The target is LafD from Photobacterium.

Target sequence: MQPNKPVSFNQLTIQIQQAAEDQNWSRLQQLDDALRHLLLAVKSKPITPPQQAQINALKAVHHQAYLALQQAQQLLQQKIATADKEKERLEAYQSANSME

Starting antibody Fv, with VH and VL each numbered sequentially: VH: QVQLVQSGAEVKKPGASVKVSCKAFGYTFTSYYIHWVRQAPGQGLEWVGWINPKNGLTNYAQKFQGRVTMTRDTSISTAYMELSRLRSDDTAVYYCARSTKLLRNFDIWGQGTMVTVSS VL: DIQMTQSPSSVSASVGDRVTIACRASESISVALNWYQQRPGKAPQLLIYAATNLQSGVPSRFSGSGSGTDFTLTINSLQPEDFATYYCQQFYRHPFTFGGGTKLEIK

Predicted structure:
Amino acid sequence: MQPNKPVSFNQLTIQIQQAAEDQNWSRLQQLDDALRHLLLAVKSKPITPPQQAQINALKAVHHQAYLALQQAQQLLQQKIATADKEKERLEAYQSANSME
Amino acid sequence: QVQLVQSGAEVKKPGASVKVSCKAFGYTFTSYYIHWVRQAPGQGLEWVGWINPKNGLTNYAQKFQGRVTMTRDTSISTAYMELSRLRSDDTAVYYCARSTKLLRNFDIWGQGTMVTVSS
Amino acid sequence: DIQMTQSPSSVSASVGDRVTIACRASESISVALNWYQQRPGKAPQLLIYAATNLQSGVPSRFSGSGSGTDFTLTINSLQPEDFATYYCQQFYRHPFTFGGGTKLEIK
């Protein structure tokens, strides 16, 4: 697979937004590596106020993508809990019928 | 032009319900979240919750959980907020505002709907 | 819930002054903070998003700074139309909370 190579802070921001909207969590994880490398590169040199604004938007978008992942995991856990309750009701019904 | 237009002012008695509408113009309704924010007379802003118009998912501030319901009708690009069991401290201007999905920046606001709760 | 504390609650200043408004979060919110202006009788308007990003159409005399827990809105060369109340708002996690507001009065 050819990796996407972001050329700017803004392009990485767009890619993270798209991954979260697509629920492509594997892609979001790959973008975490790109984000880490980009932030390490910035740490070693002066950044301009426009670059800082782009980095801040990127950080905010990345955090919101993480919240979207947590919400998706929470929704999945709710579906599992509903299935467990349905299984419990079925098992109680089957037990009541077989107490004879 | 991009705008949000809200329904008119409401006067309600304690214990009643109110449903405020918010119609979107000039943009793709399902591409932005709709937030509801209220402001009691002379007071600050208070976030009530949001709805994602694309899928109908909602998130409510805990103090409104159980009393607020947010819905939408995508065929007419309209969001709704219904607040039940009204009390006098629910008297406020209720705003709808849109945000992008990830930055929660409320860039377009409705004009506000005054809801007065009095006996 | 993340509490947002604004200071001062009101400020009086002259045209041409530099004014700063502070917003403090009860826990780190990284850069997940927006600033709004509300003129009397009007809906709020977005000024700054993600702590430092100027919204399109907002005059360059407005700027935002900060990260973590401490944030500042700065108005350079105050103008008469800047008479308003200013709110910060965090979007780090639900519920999205606002500061109590800072009323700016022009002398």

All structures and binding outcomes described here were computed, and none was measured in an experiment.

## Step 1: VH L103M+R104P

The first mutations, VH L103M+R104P, changed neighbouring residues in CDR-H3. VH L103 had packed against target V61, while VH R104 had both lain against target Q64 and hydrogen-bonded to it.

The pair was predicted to strengthen binding, and the variant became the template, the best design so far and the base for further mutations. VH M103 rested on target A57 and A60, and VH P104 stayed against Q64 without the hydrogen bond. Flexible methionine may suit the shallow surface of two alanines, and proline may stiffen the loop, but their contributions could not be separated.

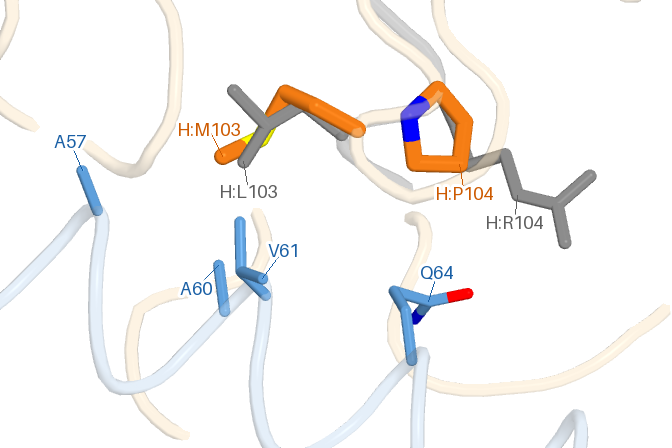
VH L103M+R104P beside target A57, A60, V61 and Q64, with old side chains gray, new ones orange and target residues blue. The close-ups each come from a single predicted structure, whose polar contacts are dashed; the discussion ignores those that don't recur across predictions.

## Step 2: VH N105A

VH N105A shortened a CDR-H3 residue that had no lasting contact with LafD.

In the predictions, this variant seemed to bind more strongly than the template, and it was carried forward. The alanine made no lasting contact either, and VH K101 stopped packing against target E21. The contacts did not explain the gain, which may have come from a change in loop shape.

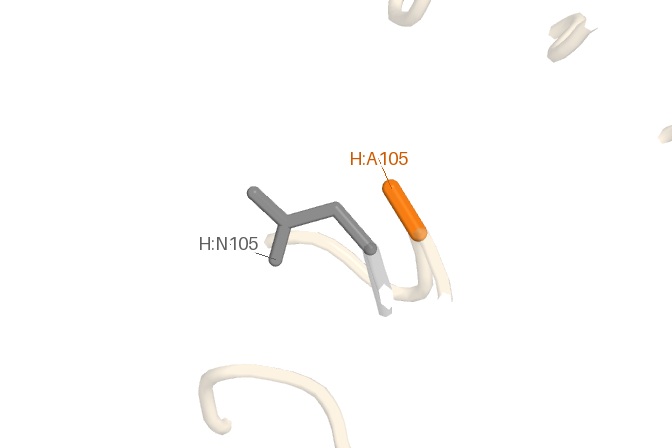
VH N105A, with no target residue near enough to be drawn.

## Step 3: VH Y33L + VL A32S

This step combined VH Y33L in CDR-H1 with VL A32S in CDR-L1. Neither original residue had touched the target consistently.

The result was a gain in predicted binding, and both mutations joined the template. VH L33 remained out of steady contact, while VL S32 just grazed target A60. So faint a contact hardly explained the improvement, and neither mutation could be credited alone.

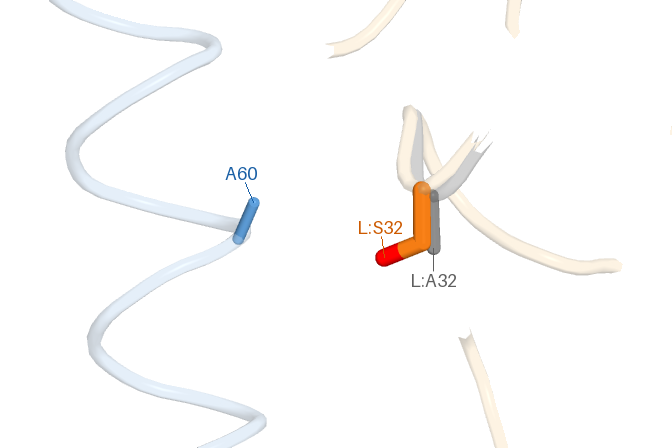
VL A32S beside target A60.

## Step 4: VL V31I+N53S

VL V31I+N53S altered two loops. In CDR-L1, V31 had packed against target N56 and K59. In CDR-L2, N53 had rested on target A53 and hydrogen-bonded to its backbone.

When these mutations went in, predicted affinity fell sharply, and the template was retained. VL I31 kept the valine's contacts and added target A60, but VL S53 only brushed A53. Serine was probably too short to make the backbone hydrogen bond, although the bulkier isoleucine may have contributed to the loss.

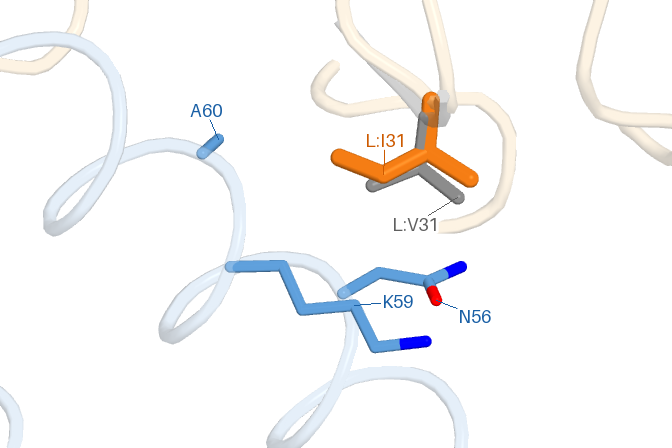
VL V31I beside target N56, K59 and A60.

## Step 5: VH L33Y+M103L

VH L33Y+M103L restored two starting residues. VH L33 had made no steady contact, whereas VH M103 had covered target A57 and A60.

With both reversions in place, the binder was predicted to underperform the template, so neither was kept. VH L103 returned to target V61, and VH L102 picked up target A20. The template's salt bridges from VH K54 and K101 to target E21 disappeared. This suggested that methionine seated CDR-H3 more favorably, though an effect of the tyrosine could not be excluded.

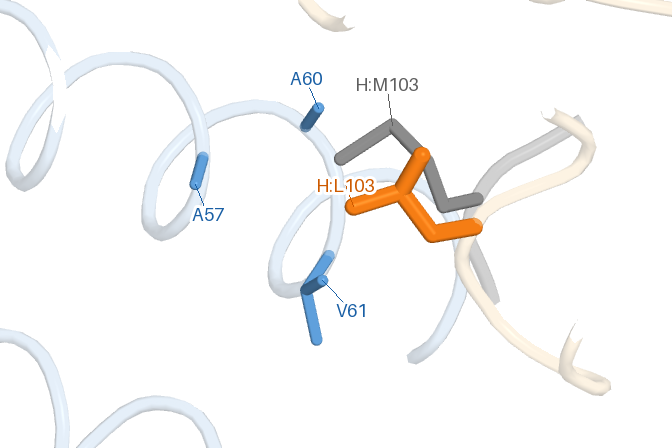
VH M103L beside target A57, A60 and V61.

## Step 6: VL T52D+N53F

VL T52D+N53F replaced two polar CDR-L2 residues. VL T52 had hydrogen-bonded to target N56, and VL N53 to the backbone of target A53.

The variant was predicted to bind far worse and was dropped. It could not be placed reliably on LafD, so its contacts were unknown. A phenylalanine side chain cannot replace asparagine's hydrogen bond, and aspartate is costly to bury, so either mutation could have been responsible.

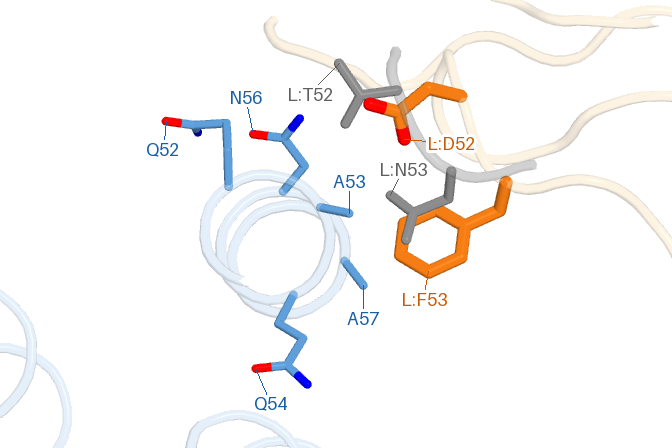
VL T52D+N53F with target Q52, A53, Q54, N56 and A57.

## Step 7: VL N53M

VL N53M changed only the asparagine that had packed against target A53 and bonded to its backbone.

This mutation was predicted to weaken binding greatly, and the template stood. VL M53 lay against target A53 and Q54 with no hydrogen bond. Nearby, VL A50 moved from target N56 to A57 and VL T52 gained target A53, while VH M103 lost target A60. Extra packing apparently could not make up for the polar link to the backbone.

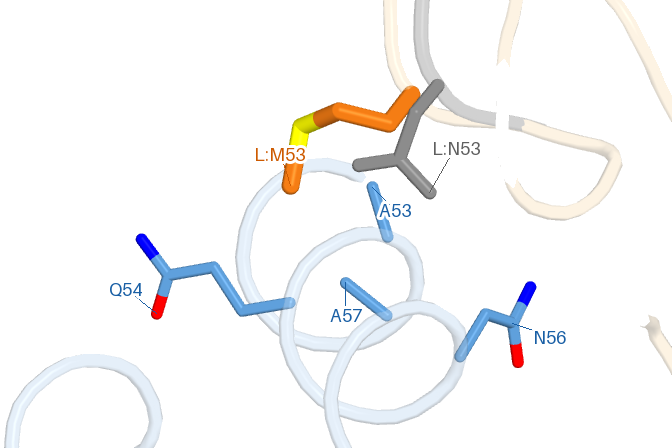
VL N53M beside target A53, Q54, N56 and A57.

## Step 8: VH L102F + VL S30A

VH L102F enlarged a CDR-H3 leucine that had sat among target Q17, V61, Q64 and A65. VL S30A removed the hydroxyl of a CDR-L1 serine that had skimmed target K59.

As modelled, the variant seemed to bind about as strongly as the template, which was retained. VH F102 kept target Q17, Q64 and A65 and traded V61 for A20 and E21. VL A30 made no steady contact, and VL F91 lost its packing against target Q64. The site appeared to accept a ring, with gains and losses perhaps cancelling.

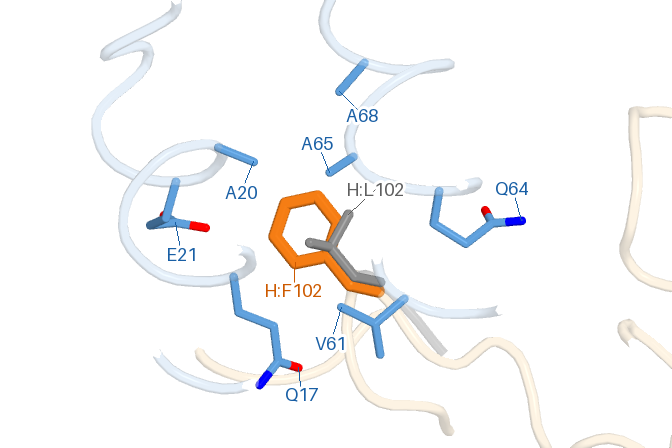
VH L102F among target Q17, A20, E21, V61, Q64 and A65.

## Step 9: VL S30W+A50V

VL S30W+A50V enlarged two small residues. VL S30 had lightly touched target K59, and VL A50, in CDR-L2, had packed against target N56.

Predicted binding showed a large loss relative to the template, and the pair was discarded. Despite its size, VL W30 still only grazed K59. VL V50 reached target A60 as well as N56, and the salt bridge from VH K54 to target E21 was lost. The branched valine may have crowded the helix and shifted the binder, but the tryptophan could also have mattered.

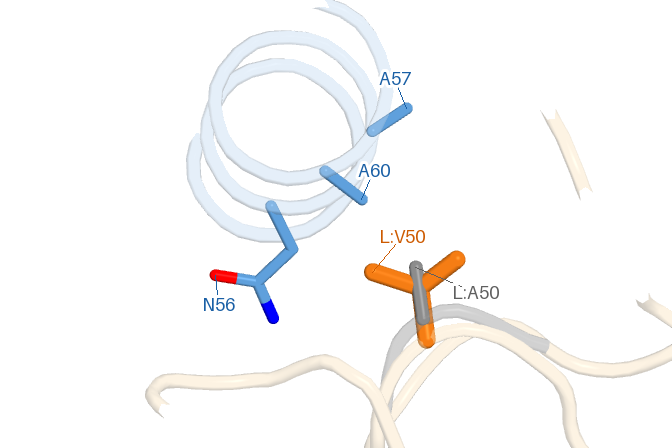
VL A50V beside target N56, A57 and A60.

## Step 10: VH P104Q + VL S32A

VH P104Q replaced the proline that had rested on target Q64, and VL S32A reverted the serine that had brushed target A60.

When both were introduced, computed affinity fell, so the template was unchanged. VH Q104 made only glancing contact with Q64, and VL A32 had no steady partner. Looser packing at either position could have accounted for the decline.

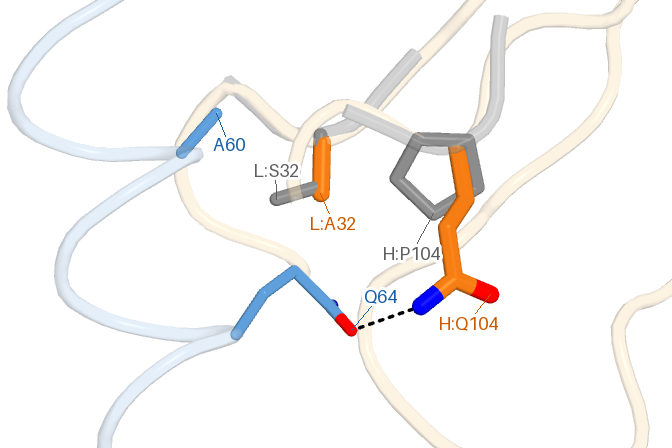
VH P104Q + VL S32A beside target A60 and Q64.

## Step 11: VH L102G + VL Y92F

VH L102G removed the side chain that had contacted target Q17, V61, Q64 and A65. VL Y92F took the hydroxyl from a CDR-L3 tyrosine that had packed against target H63 and formed a backbone hydrogen bond with it.

With these mutations, the binder underperformed the template in the predictions and was set aside. VL F92 preserved both interactions, whereas VH G102 only skimmed target Q17, A60, V61 and Q64. VH K54 also lost its salt bridge to target E21. The missing leucine packing was the likelier cause, although it was not tested separately.

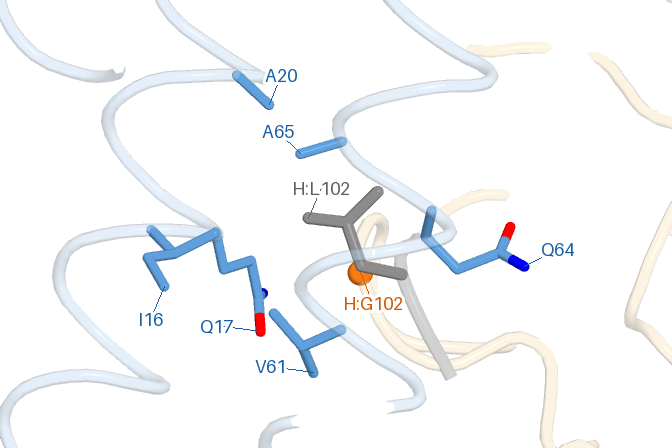
VH L102G among target I16, Q17, A20, V61, Q64 and A65.

## Step 12: VH L102I

VH L102I exchanged the same leucine, nestled against target Q17, V61, Q64 and A65, for its isomer.

The variant was predicted to bind worse, and leucine stayed. VH I102 touched the same residues, but VH K54 and K101 lost their salt bridges to target E21, and VH M103 lost target A57. Isoleucine branches nearer the backbone than leucine or phenylalanine, which may have nudged the loop and disturbed contacts elsewhere.

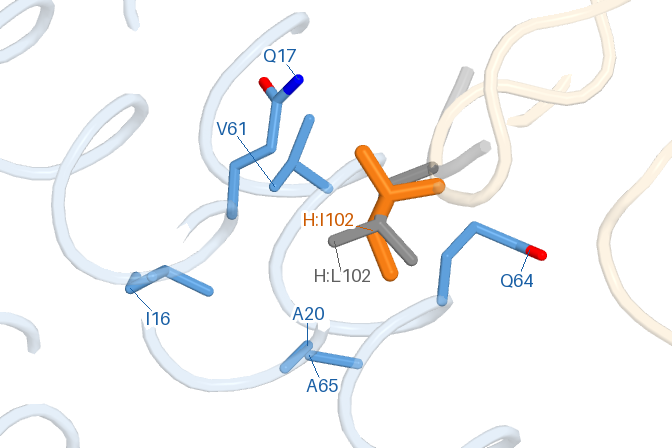
VH L102I among target I16, Q17, A20, V61, Q64 and A65.

## Step 13: VH P104H

VH P104H put histidine in place of the proline that had lain against target Q64.

The mutation was predicted to leave binding about the same and was not adopted. VH H104 still packed against Q64, VH M103 gained target V61, and VL Y92 added a backbone hydrogen bond to target Q64. Proline's rigidity therefore seemed dispensable here. Packing against Q64, which both rings achieved and glutamine had largely lost, may have mattered more.

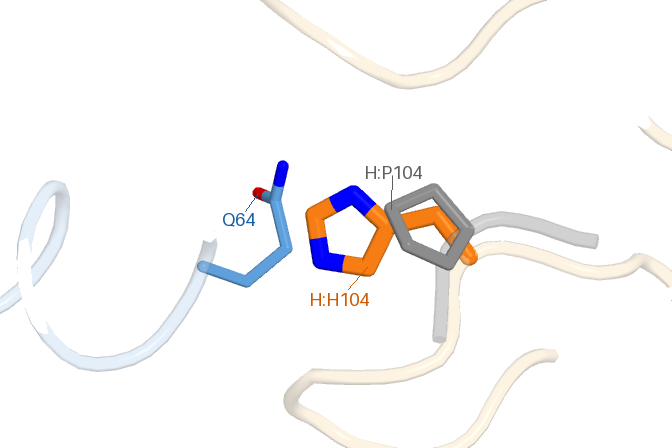
VH P104H beside target Q64.

## Step 14: VL V31Q

VL V31Q introduced a longer, polar side chain where valine had contacted target N56 and K59.

The modelled variant seemed to bind less strongly than the template and was rejected. VL Q31 kept both contacts and added a hydrogen bond to the N56 backbone, while VH M103 lost target A60. The new bond may not have repaid the cost of immobilizing glutamine and stripping away its water.

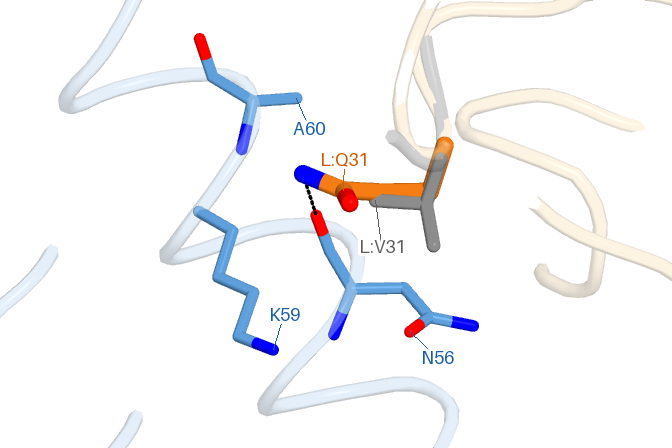
VL V31Q beside target N56, K59 and A60.

## Step 15: VL N53Q

VL N53Q lengthened by one methylene the side chain that had touched target A53 and hydrogen-bonded to its backbone.

The computed result was a large loss of binding, and the template kept its asparagine. VL Q53 packed against A53 without the hydrogen bond. VL A50 lost target N56, although VH T58 gained a backbone hydrogen bond to target Q71. Since the amide was still present, the position appeared to require asparagine's exact reach.

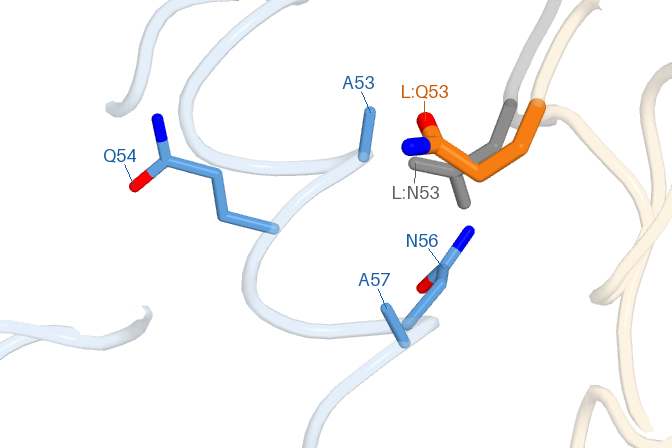
VL N53Q beside target A53, Q54, N56 and A57.

## Step 16: VL T52H+N53Q

VL T52H+N53Q paired that glutamine with a neighbouring histidine. The original threonine had hydrogen-bonded to target N56, and the asparagine to the backbone of target A53.

When the pair went in, predicted affinity dropped far below that of the template, which was kept. VL H52 maintained the bond to N56 and packed against A53 and N56, but VL Q53 merely brushed target A53 and Q54. VH M103 lost target A60, and VL A50 lost target N56. Histidine's added contacts apparently could not offset the missing backbone bond.

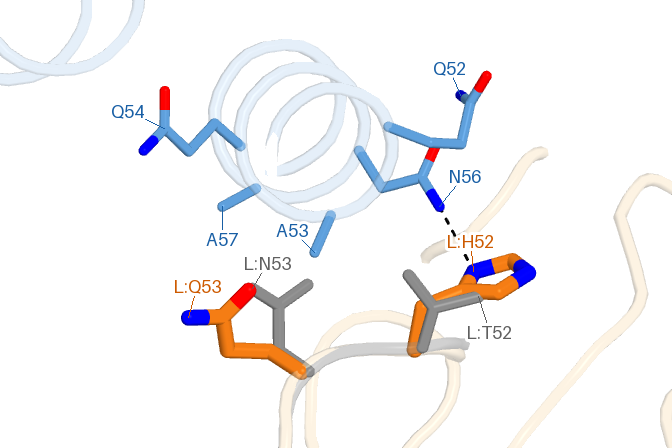
VL T52H+N53Q beside target Q52, A53, Q54, N56 and A57.

## Step 17: VH P104Q + VL S32I

VH P104Q + VL S32I replaced the proline that had packed against target Q64 and the serine that had grazed target A60.

With both in place, the binder was predicted to underperform the template by a wide margin and was not kept. VH Q104 shifted to target V61, and VL I32 pressed against target A60 and H63. Backbone hydrogen bonds appeared from VH M103 to target Q64 and from VL A50 to target N56. However, both salt bridges to target E21 vanished, and VH M103 lost target A57. The loss exceeded that of step 10, which differed only in having alanine at VL 32, suggesting that bulk there displaced the binder.

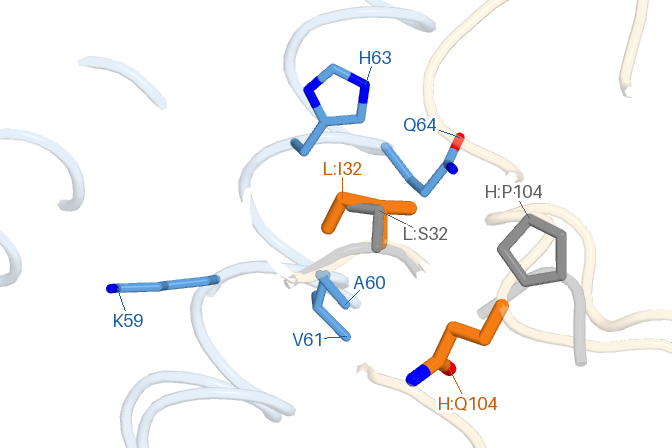
VH P104Q + VL S32I beside target K59, A60, V61, H63 and Q64.

## Step 18: VH L102D + VL Y92K

VH L102D + VL Y92K introduced two charges. The leucine had packed among target Q17, V61, Q64 and A65, and the tyrosine had engaged target H63 through packing and a backbone hydrogen bond.

The variant was predicted to bind much worse and was discarded. No dependable model of the complex emerged, so contacts could not be assigned. Burying aspartate beside V61 and A65 would plausibly be costly, as would losing the ring against H63.

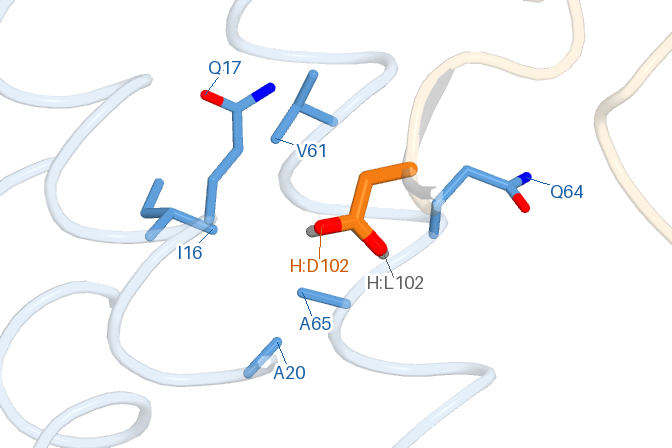
VH L102D, laid onto the template's pose, among target I16, Q17, A20, V61, Q64 and A65.

## The final design and what LafD favored

The best design was the template from step 3, carrying VH Y33L+L103M+R104P+N105A and VL A32S. It was predicted to bind far better than the starting Fv, with moderate confidence in the modelled interface.

Final sequence: VH: QVQLVQSGAEVKKPGASVKVSCKAFGYTFTSYLIHWVRQAPGQGLEWVGWINPKNGLTNYAQKFQGRVTMTRDTSISTAYMELSRLRSDDTAVYYCARSTKLMPAFDIWGQGTMVTVSS VL: DIQMTQSPSSVSASVGDRVTIACRASESISVSLNWYQQRPGKAPQLLIYAATNLQSGVPSRFSGSGSGTDFTLTINSLQPEDFATYYCQQFYRHPFTFGGGTKLEIK

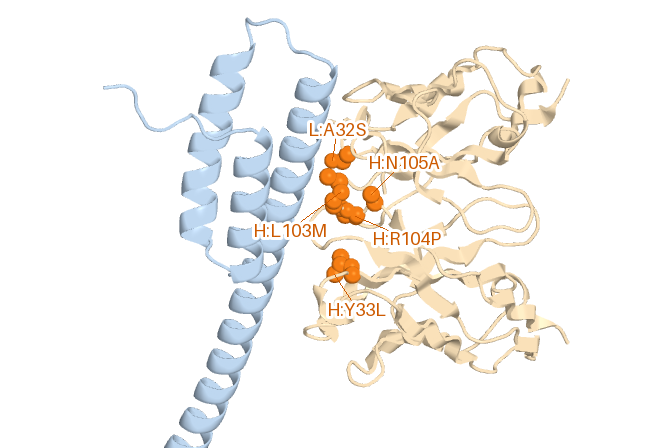
The whole final complex, with LafD pale blue, the binder pale orange and side chains that differ from the start as orange spheres.

On this helical surface, the predictions most clearly favored asparagine at VL 53, hydrogen-bonded to the backbone of target A53. Every variant that replaced it fared far worse. Around it, they favored a hydrogen bond from VL T52 to target N56, compact valine at VL 31 against target N56 and K59, and small residues at VL 32 and 50, although those two were tested only in pairs. The aromatic VL F91 and Y92 supplied packing across target A60, H63 and Q64, along with backbone hydrogen bonds.

In VH, the predictions favored leucine at 102, with phenylalanine apparently tolerated, methionine at 103 over target A57 and A60, and proline or histidine at 104 against target Q64. VH K54 and K101 offered positive charge to target E21, and several poorer variants lost one or both bridges. The changes to avoid were glycine, charge or branching near the backbone at VH 102, glutamine at VH 104 or VL 31, and added bulk where VL lay close to the helix. Extra contacts brought no predicted benefit when they came at the cost of the bond to target A53 or the bridges to target E21.